Student: Which surface of the target, a CheW-like domain-containing protein from Gammaproteobacteria, does this minibinder cover?

The target's sequence is MRQFVTFYLGGDRYAIDILLSKEIGKIHDLTPVPEAPTYIVGLMNLRGQILTVVNLQCFLEQNSETMFEEKKLIILKTESELKNRRILTDVESMVKDPLAIIVDKMGDILNVEPEEILPPPSHLTGAKREFVSGVIQLEHQLIIVLEINQLVRRCLQVETTVK

The binder starts as DEEEEESEEEIAERIKRKLKSIKLLSKLLIIIIKKLKKEGKNPEEAKKFLRKYRFVLILILNAINRLLEKIIEILEEMEQ

Predicted starting complex, target first:
Amino acid sequence: MRQFVTFYLGGDRYAIDILLSKEIGKIHDLTPVPEAPTYIVGLMNLRGQILTVVNLQCFLEQNSETMFEEKKLIILKTESELKNRRILTDVESMVKDPLAIIVDKMGDILNVEPEEILPPPSHLTGAKREFVSGVIQLEHQLIIVLEINQLVRRCLQVETTVK
Amino acid sequence: DEEEEESEEEIAERIKRKLKSIKLLSKLLIIIIKKLKKEGKNPEEAKKFLRKYRFVLILILNAINRLLEKIIEILEEMEQ
Repeated sequence: MRQFVTFYLGGDRYAIDILLSKEIGKIHDLTPVPEAPTYIVGLMNLRGQILTVVNLQCFLEQNSETMFEEKKLIILKTESELKNRRILTDVESMVKDPLAIIVDKMGDILNVEPEEILPPPSHLTGAKREFVSGVIQLEHQLIIVLEINQLVRRCLQVETTVK
Repeated sequence: DEEEEESEEEIAERIKRKLKSIKLLSKLLIIIIKKLKKEGKNPEEAKKFLRKYRFVLILILNAINRLLEKIIEILEEMEQ
């Protein structure tokens, strides 16, 4: 039995392994970072921890019309939190920095058998292929399972060039 | 200044917004510095802490630097 946190971004529904999620939150006191890459939404102080808030839309080729105030945050577990829980499968993909992803809204938690997770569609190419580990077909909805650690690592490795 | 485009009030507002952004980023930097003083009692603990916050520190410092550069550019253009 695999459990997934699901969420919506740009009209599509995505899933990440629930064990990678630390908590769900809302935006408060977000500090914009001018001249940062566009996927960096800003920085947020959560109980003394400074979180980098990222938006995955450009990596997933999505656009959102959800009002900023209505969006939700999925706060991810850090490398140390994952090691303490023995959840790690790839040491080099681990995220050290405190991080949250911003999403349009939360979906229901899914419980699925491993056999229900299908391979990524063969027509999926480019950046989406790199970040999608599988799909889950529900009656009227396709849910895209993300390799969230690879996405986040890509966000944190982007060069900040002076213009 | 190009006449159609910007009044002195508009130029001042651009600078004020950049200064406000620097102020907000500086508040976060101060929080990190206070945590470093508390958790970095010796060089090894300080190094560990800086590695944890490395990305955020670079992000904040680069943003402040770019904002300062833009403010300086605006002020230099006004001198003409």

Tutor: Its two helices cover a hydrophobic patch of strands, including target Leu43, Ile50 and Thr52, and the neighboring loop from Thr31 to Glu35. All the structures and binding effects we discuss are computed, not measured.

Student: What does A63S do, in the binder's second helix?

Tutor: Ala63 only grazes target Val33 and Pro34. The replacement is predicted to improve binding. Serine hydrogen-bonds to the Pro34 backbone, probably anchoring the loop with little added bulk. This variant becomes the template, the design we build on.

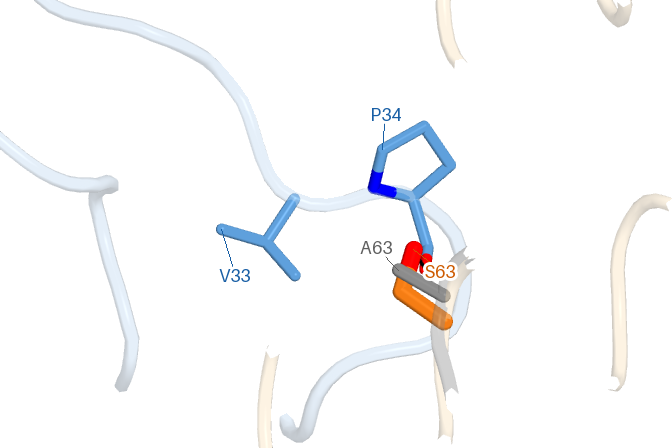
A63S beside target Val33 and Pro34, with the old side chain gray, the new one orange and target residues blue. Throughout, dashed lines are the polar contacts of just the one model drawn; only those that persist from model to model count as bonds in the text.

Student: And L67Q, a turn further along?

Tutor: Leu67 rests against target Pro34. Predicted binding is about the same, so the template stays. Glutamine keeps that contact, suggesting it needn't come from a fully hydrophobic residue.

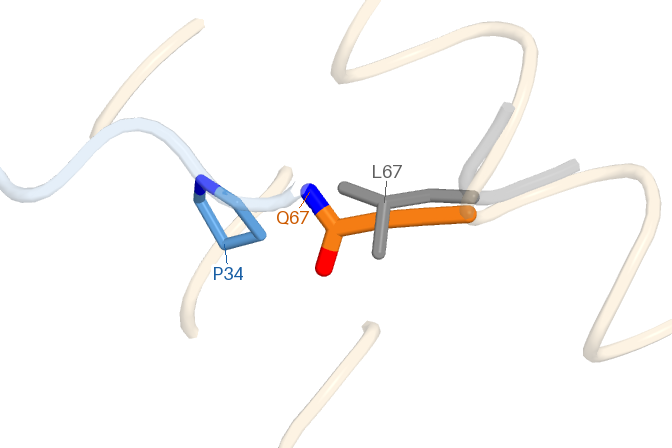
L67Q next to target Pro34.

Student: What about R51Y?

Tutor: Arg51, in the second helix, hardly reaches target Asp97. The replacement is predicted to make little difference and isn't kept. Tyrosine is just as peripheral.

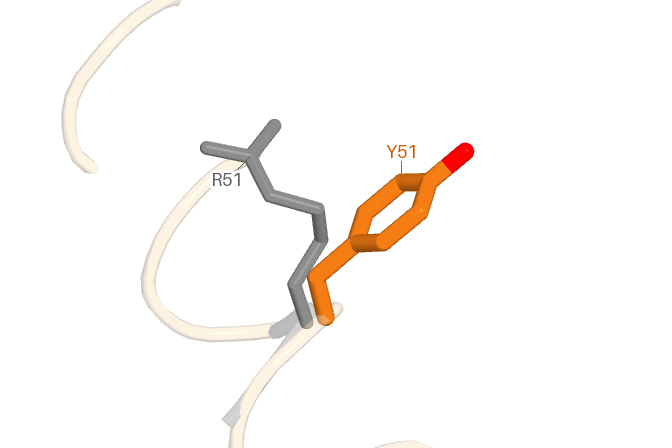
R51Y, with no target residue near enough to draw.

Student: How does L25T fare, in the first helix?

Tutor: Leu25 skims the target loop from Thr31 to Pro34. Predicted binding holds steady, and leucine stays. Threonine brushes only Pro34, while gains and losses elsewhere may cancel.

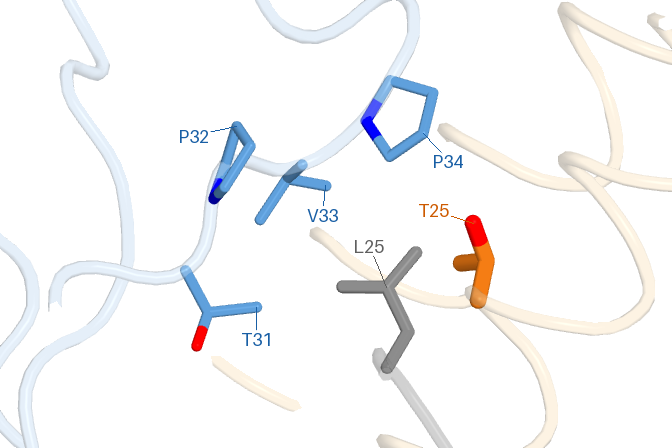
L25T alongside target Thr31, Pro32, Val33 and Pro34.

Student: And Y53N?

Tutor: Tyr53, in the second helix, lies against target Ile50 and Pro98. This variant is predicted to boost binding and becomes the template. Asparagine hydrogen-bonds to target Gln49, while binder Phe55 gains contact with target Asp97, and binder Val56 with target Ile50. The smaller residue may let the helix settle more closely.

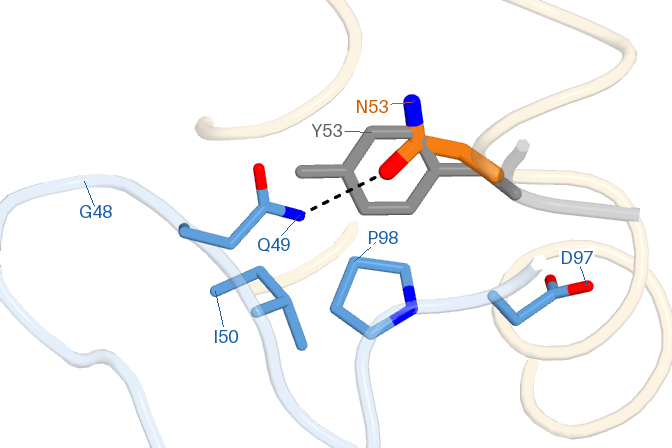
Y53N among target Gly48, Gln49, Ile50, Asp97 and Pro98.

Student: What happens with K35S+V56F+L67F?

Tutor: In the first helix, Lys35 hydrogen-bonds to target Gln49 and the Gly48 backbone. In the second, Val56 sits on target Leu43 and Ile50, and Leu67 on target Pro34. The combination is predicted to impair binding severely and is dropped. No reliable bound arrangement emerges. Phenylalanine may be too large for Val56's place, but no single replacement can be blamed.

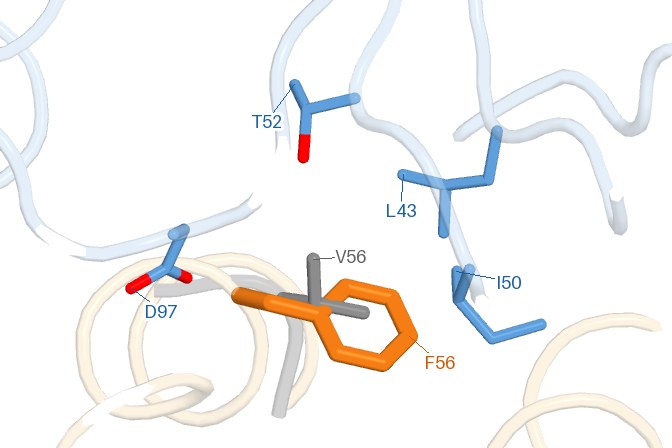
V56F with target Leu43, Ile50, Thr52 and Asp97.

Student: And L28I+L59F+L67V?

Tutor: Leu28, in the first helix, touches target Thr31 and Leu43. In the second, Leu59 meets target Val33, and Leu67 target Pro34. These replacements are predicted to diminish binding greatly, so the template stands. The binder's placement is too uncertain to read contacts from. All three residues remain hydrophobic, which suggests that shape matters too.

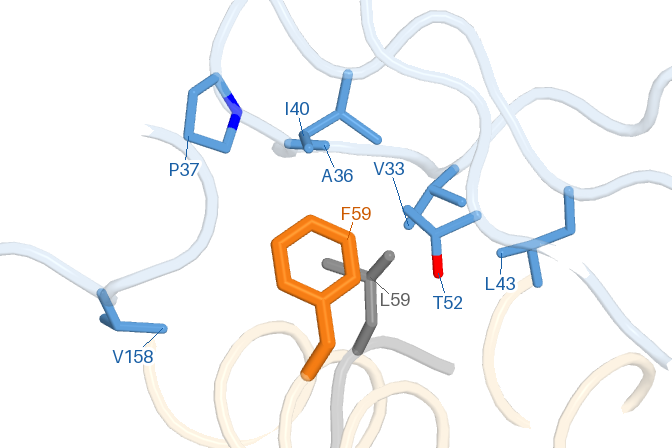
L59F amid target Val33, Ala36, Pro37, Ile40, Leu43, Thr52 and Val158.

Student: What about F55N+V56I+L67M?

Tutor: Phe55 nestles among target Ile40, Thr52, Asp97, Leu156 and Val158, with a backbone hydrogen bond to Asp97. Val56 touches target Leu43 and Ile50, and Leu67 target Pro34. The variant is predicted to impair binding and is set aside. Ile56 and Met67 keep their predecessors' partners, but Asn55 only touches and hydrogen-bonds to target Asp97. Lost hydrophobic packing is the likely cause, though F55N isn't tested alone.

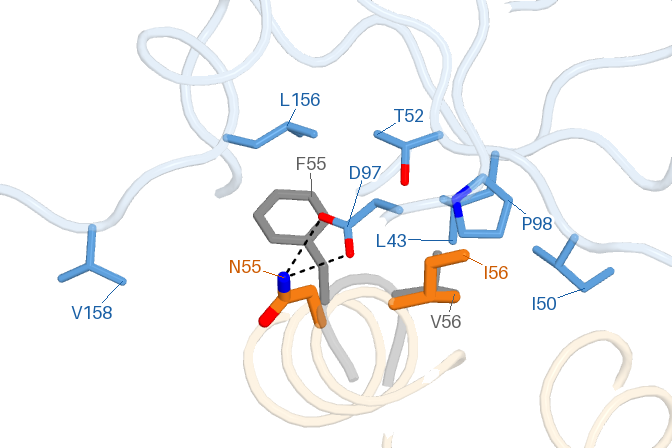
F55N+V56I with target Leu43, Ile50, Thr52, Asp97, Pro98, Leu156 and Val158.

Student: What does K70H do?

Tutor: Lys70, late in the second helix, leans on target Glu35. Binding is predicted to be essentially unchanged, and lysine stays. Histidine scarcely reaches Glu35, and binder Ser21 loses contact with target Pro34, so neither contact seems critical.

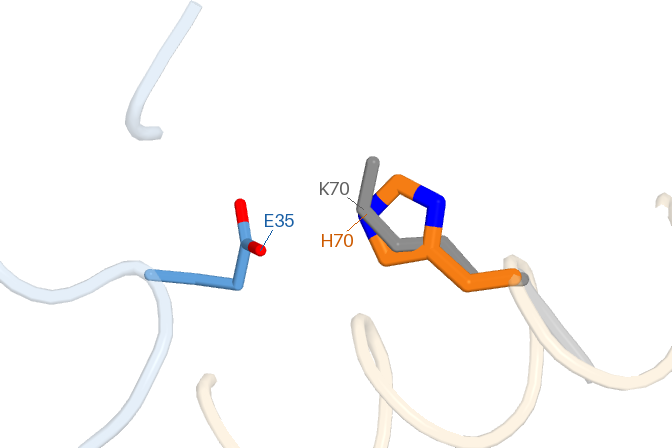
K70H near target Glu35.

Student: And I31L+F55M+S63L?

Tutor: Ile31, in the first helix, brushes target Asn45, Gly48 and Ile50. Phe55 fills its site around target Ile40 and Leu156, and Ser63 bonds to the target's Pro34 backbone. The set is predicted to diminish binding sharply and is discarded. The binder shifts: Leu31 has no stable partner, Met55 loses target Ile40 and Val158, and Leu63 trades the hydrogen bond for contacts with target Glu35, Ala36 and Thr160. Extra bulk at 63 and the missing ring at 55 may both contribute.

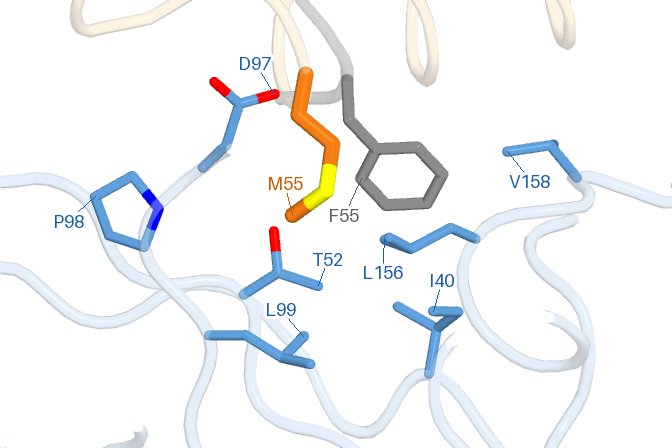
F55M among target Ile40, Thr52, Asp97, Pro98, Leu99, Leu156 and Val158.

Student: How about F55Y?

Tutor: Phe55 again touches target Ile40, Thr52, Asp97, Leu156 and Val158. Predicted binding hardly moves, so phenylalanine remains. Tyrosine keeps all those partners except Val158, consistent with a site that suits an aromatic ring.

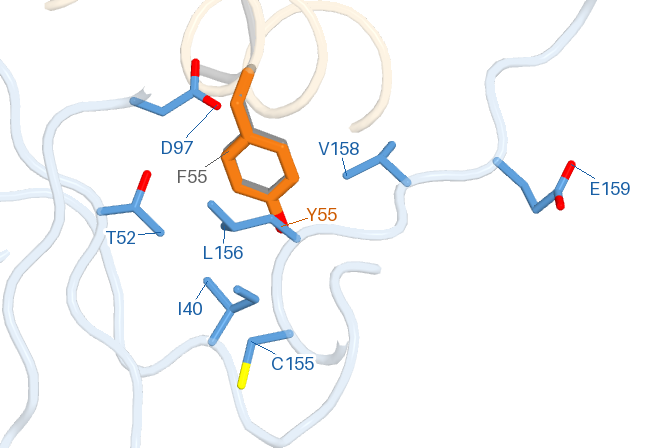
F55Y with target Ile40, Thr52, Asp97, Cys155, Leu156, Val158 and Glu159.

Student: And next door, R54H?

Tutor: Arg54 lightly contacts target Asp97 and Glu159. The predicted effect is neutral, leaving the template as it is. Histidine just grazes Asp97, so this position probably contributes little.

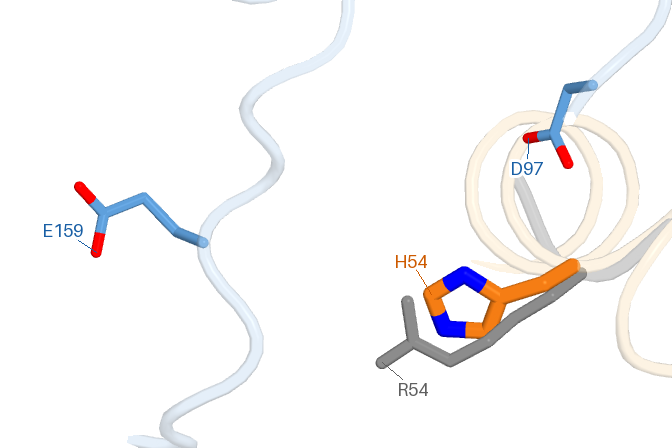
R54H near target Asp97 and Glu159.

Student: What does the charge reversal K52E do?

Tutor: Lys52, in the second helix, skirts target Gln49, Lys96, Asp97 and Pro98. Binding is expected to stay level, and the variant isn't adopted. Glutamate brushes target Ser80, Lys96, Asp97 and Pro98. Binder Val56 gains a backbone hydrogen bond to target Asp97, perhaps offsetting lost contacts with target Gln49, Ile50 and Val158.

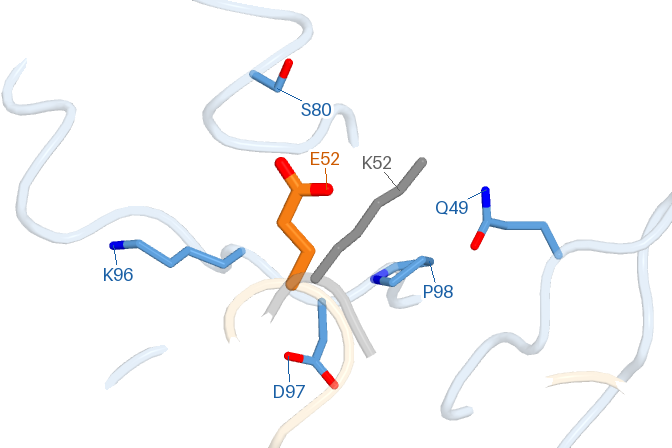
K52E beside target Gln49, Ser80, Lys96, Asp97 and Pro98.

Student: And K35N+K52E+L67Q?

Tutor: Lys35 bonds to target Gly48 and Gln49, Lys52 skirts the target loop around Asp97, and Leu67 rests on target Pro34. Together the replacements are predicted to improve binding, giving a new template. Asn35 keeps only the Gly48 backbone bond, Glu52 remains peripheral, and Gln67 still meets Pro34. Binder Val56 swaps contact with target Ile50 for a backbone bond to Asp97, while binder Asn53 and Ser21 lose their links to target Gln49 and Pro34, respectively. K52E and L67Q each look neutral alone, so K35N or the combination may be responsible; the contacts don't settle it.

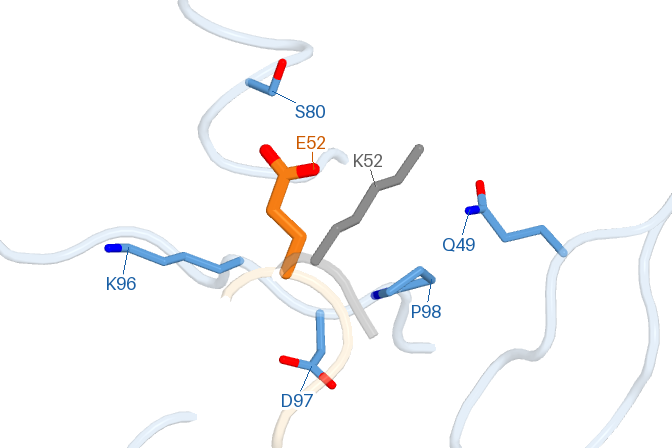
K52E with target Gln49, Ser80, Lys96, Asp97 and Pro98 around it.

Student: What about L25F?

Tutor: Leu25 lightly touches target Leu43 and the loop from Thr31 to Pro34. This replacement is predicted to impair binding greatly and isn't kept. Phenylalanine presses on target Thr31 and Val33, but binder Ser63 loses its hydrogen bond, and binder Gln67 leaves target Pro34 to bond with Glu35. Since the smaller threonine is tolerated on an earlier template, the ring probably crowds the loop.

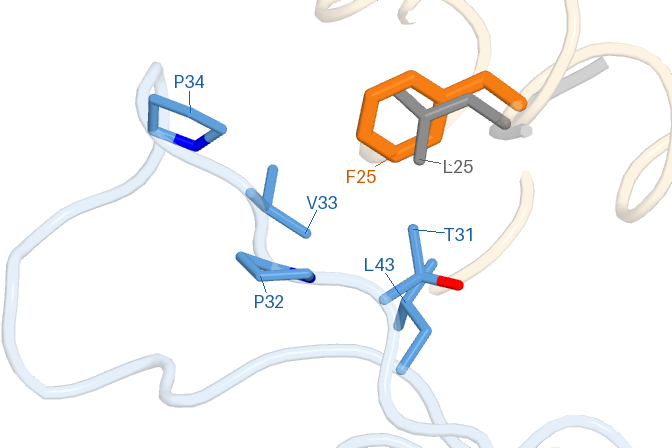
L25F against target Thr31, Pro32, Val33, Pro34 and Leu43.

Student: Which design comes out best?

Tutor: The one carrying K35N+K52E+Y53N+A63S+L67Q. It is predicted to bind far better than the start, with a confidently modelled interface.

Its sequence is DEEEEESEEEIAERIKRKLKSIKLLSKLLIIIIKNLKKEGKNPEEAKKFLRENRFVLILILNSINRQLEKIIEILEEMEQ

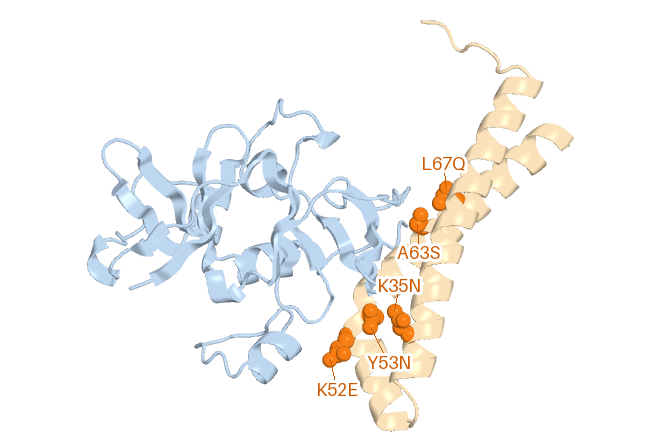
The final complex, with the target pale blue, the binder pale orange and side chains that differ from the start as orange spheres.

Student: So what does this target want from a binder?

Tutor: The predictions favor an aliphatic core, with binder Leu28, Ile31, Ile32, Val56, Leu59 and Ile60 covering the patch around target Val33, Leu43 and Ile50, plus an aromatic ring at binder position 55. Around that, they favor small polar residues: Ser63 bonding to the target's Pro34 backbone, asparagine rather than tyrosine at 53 and, less certainly, Asn35 facing target Gly48. Binder positions 51, 52, 54, 67 and 70 tolerate the single replacements tried. The predictions argue against a bulky ring at 25 and, on the evidence of combined replacements only, against enlarging 56, 59 or 63 or removing the ring at 55.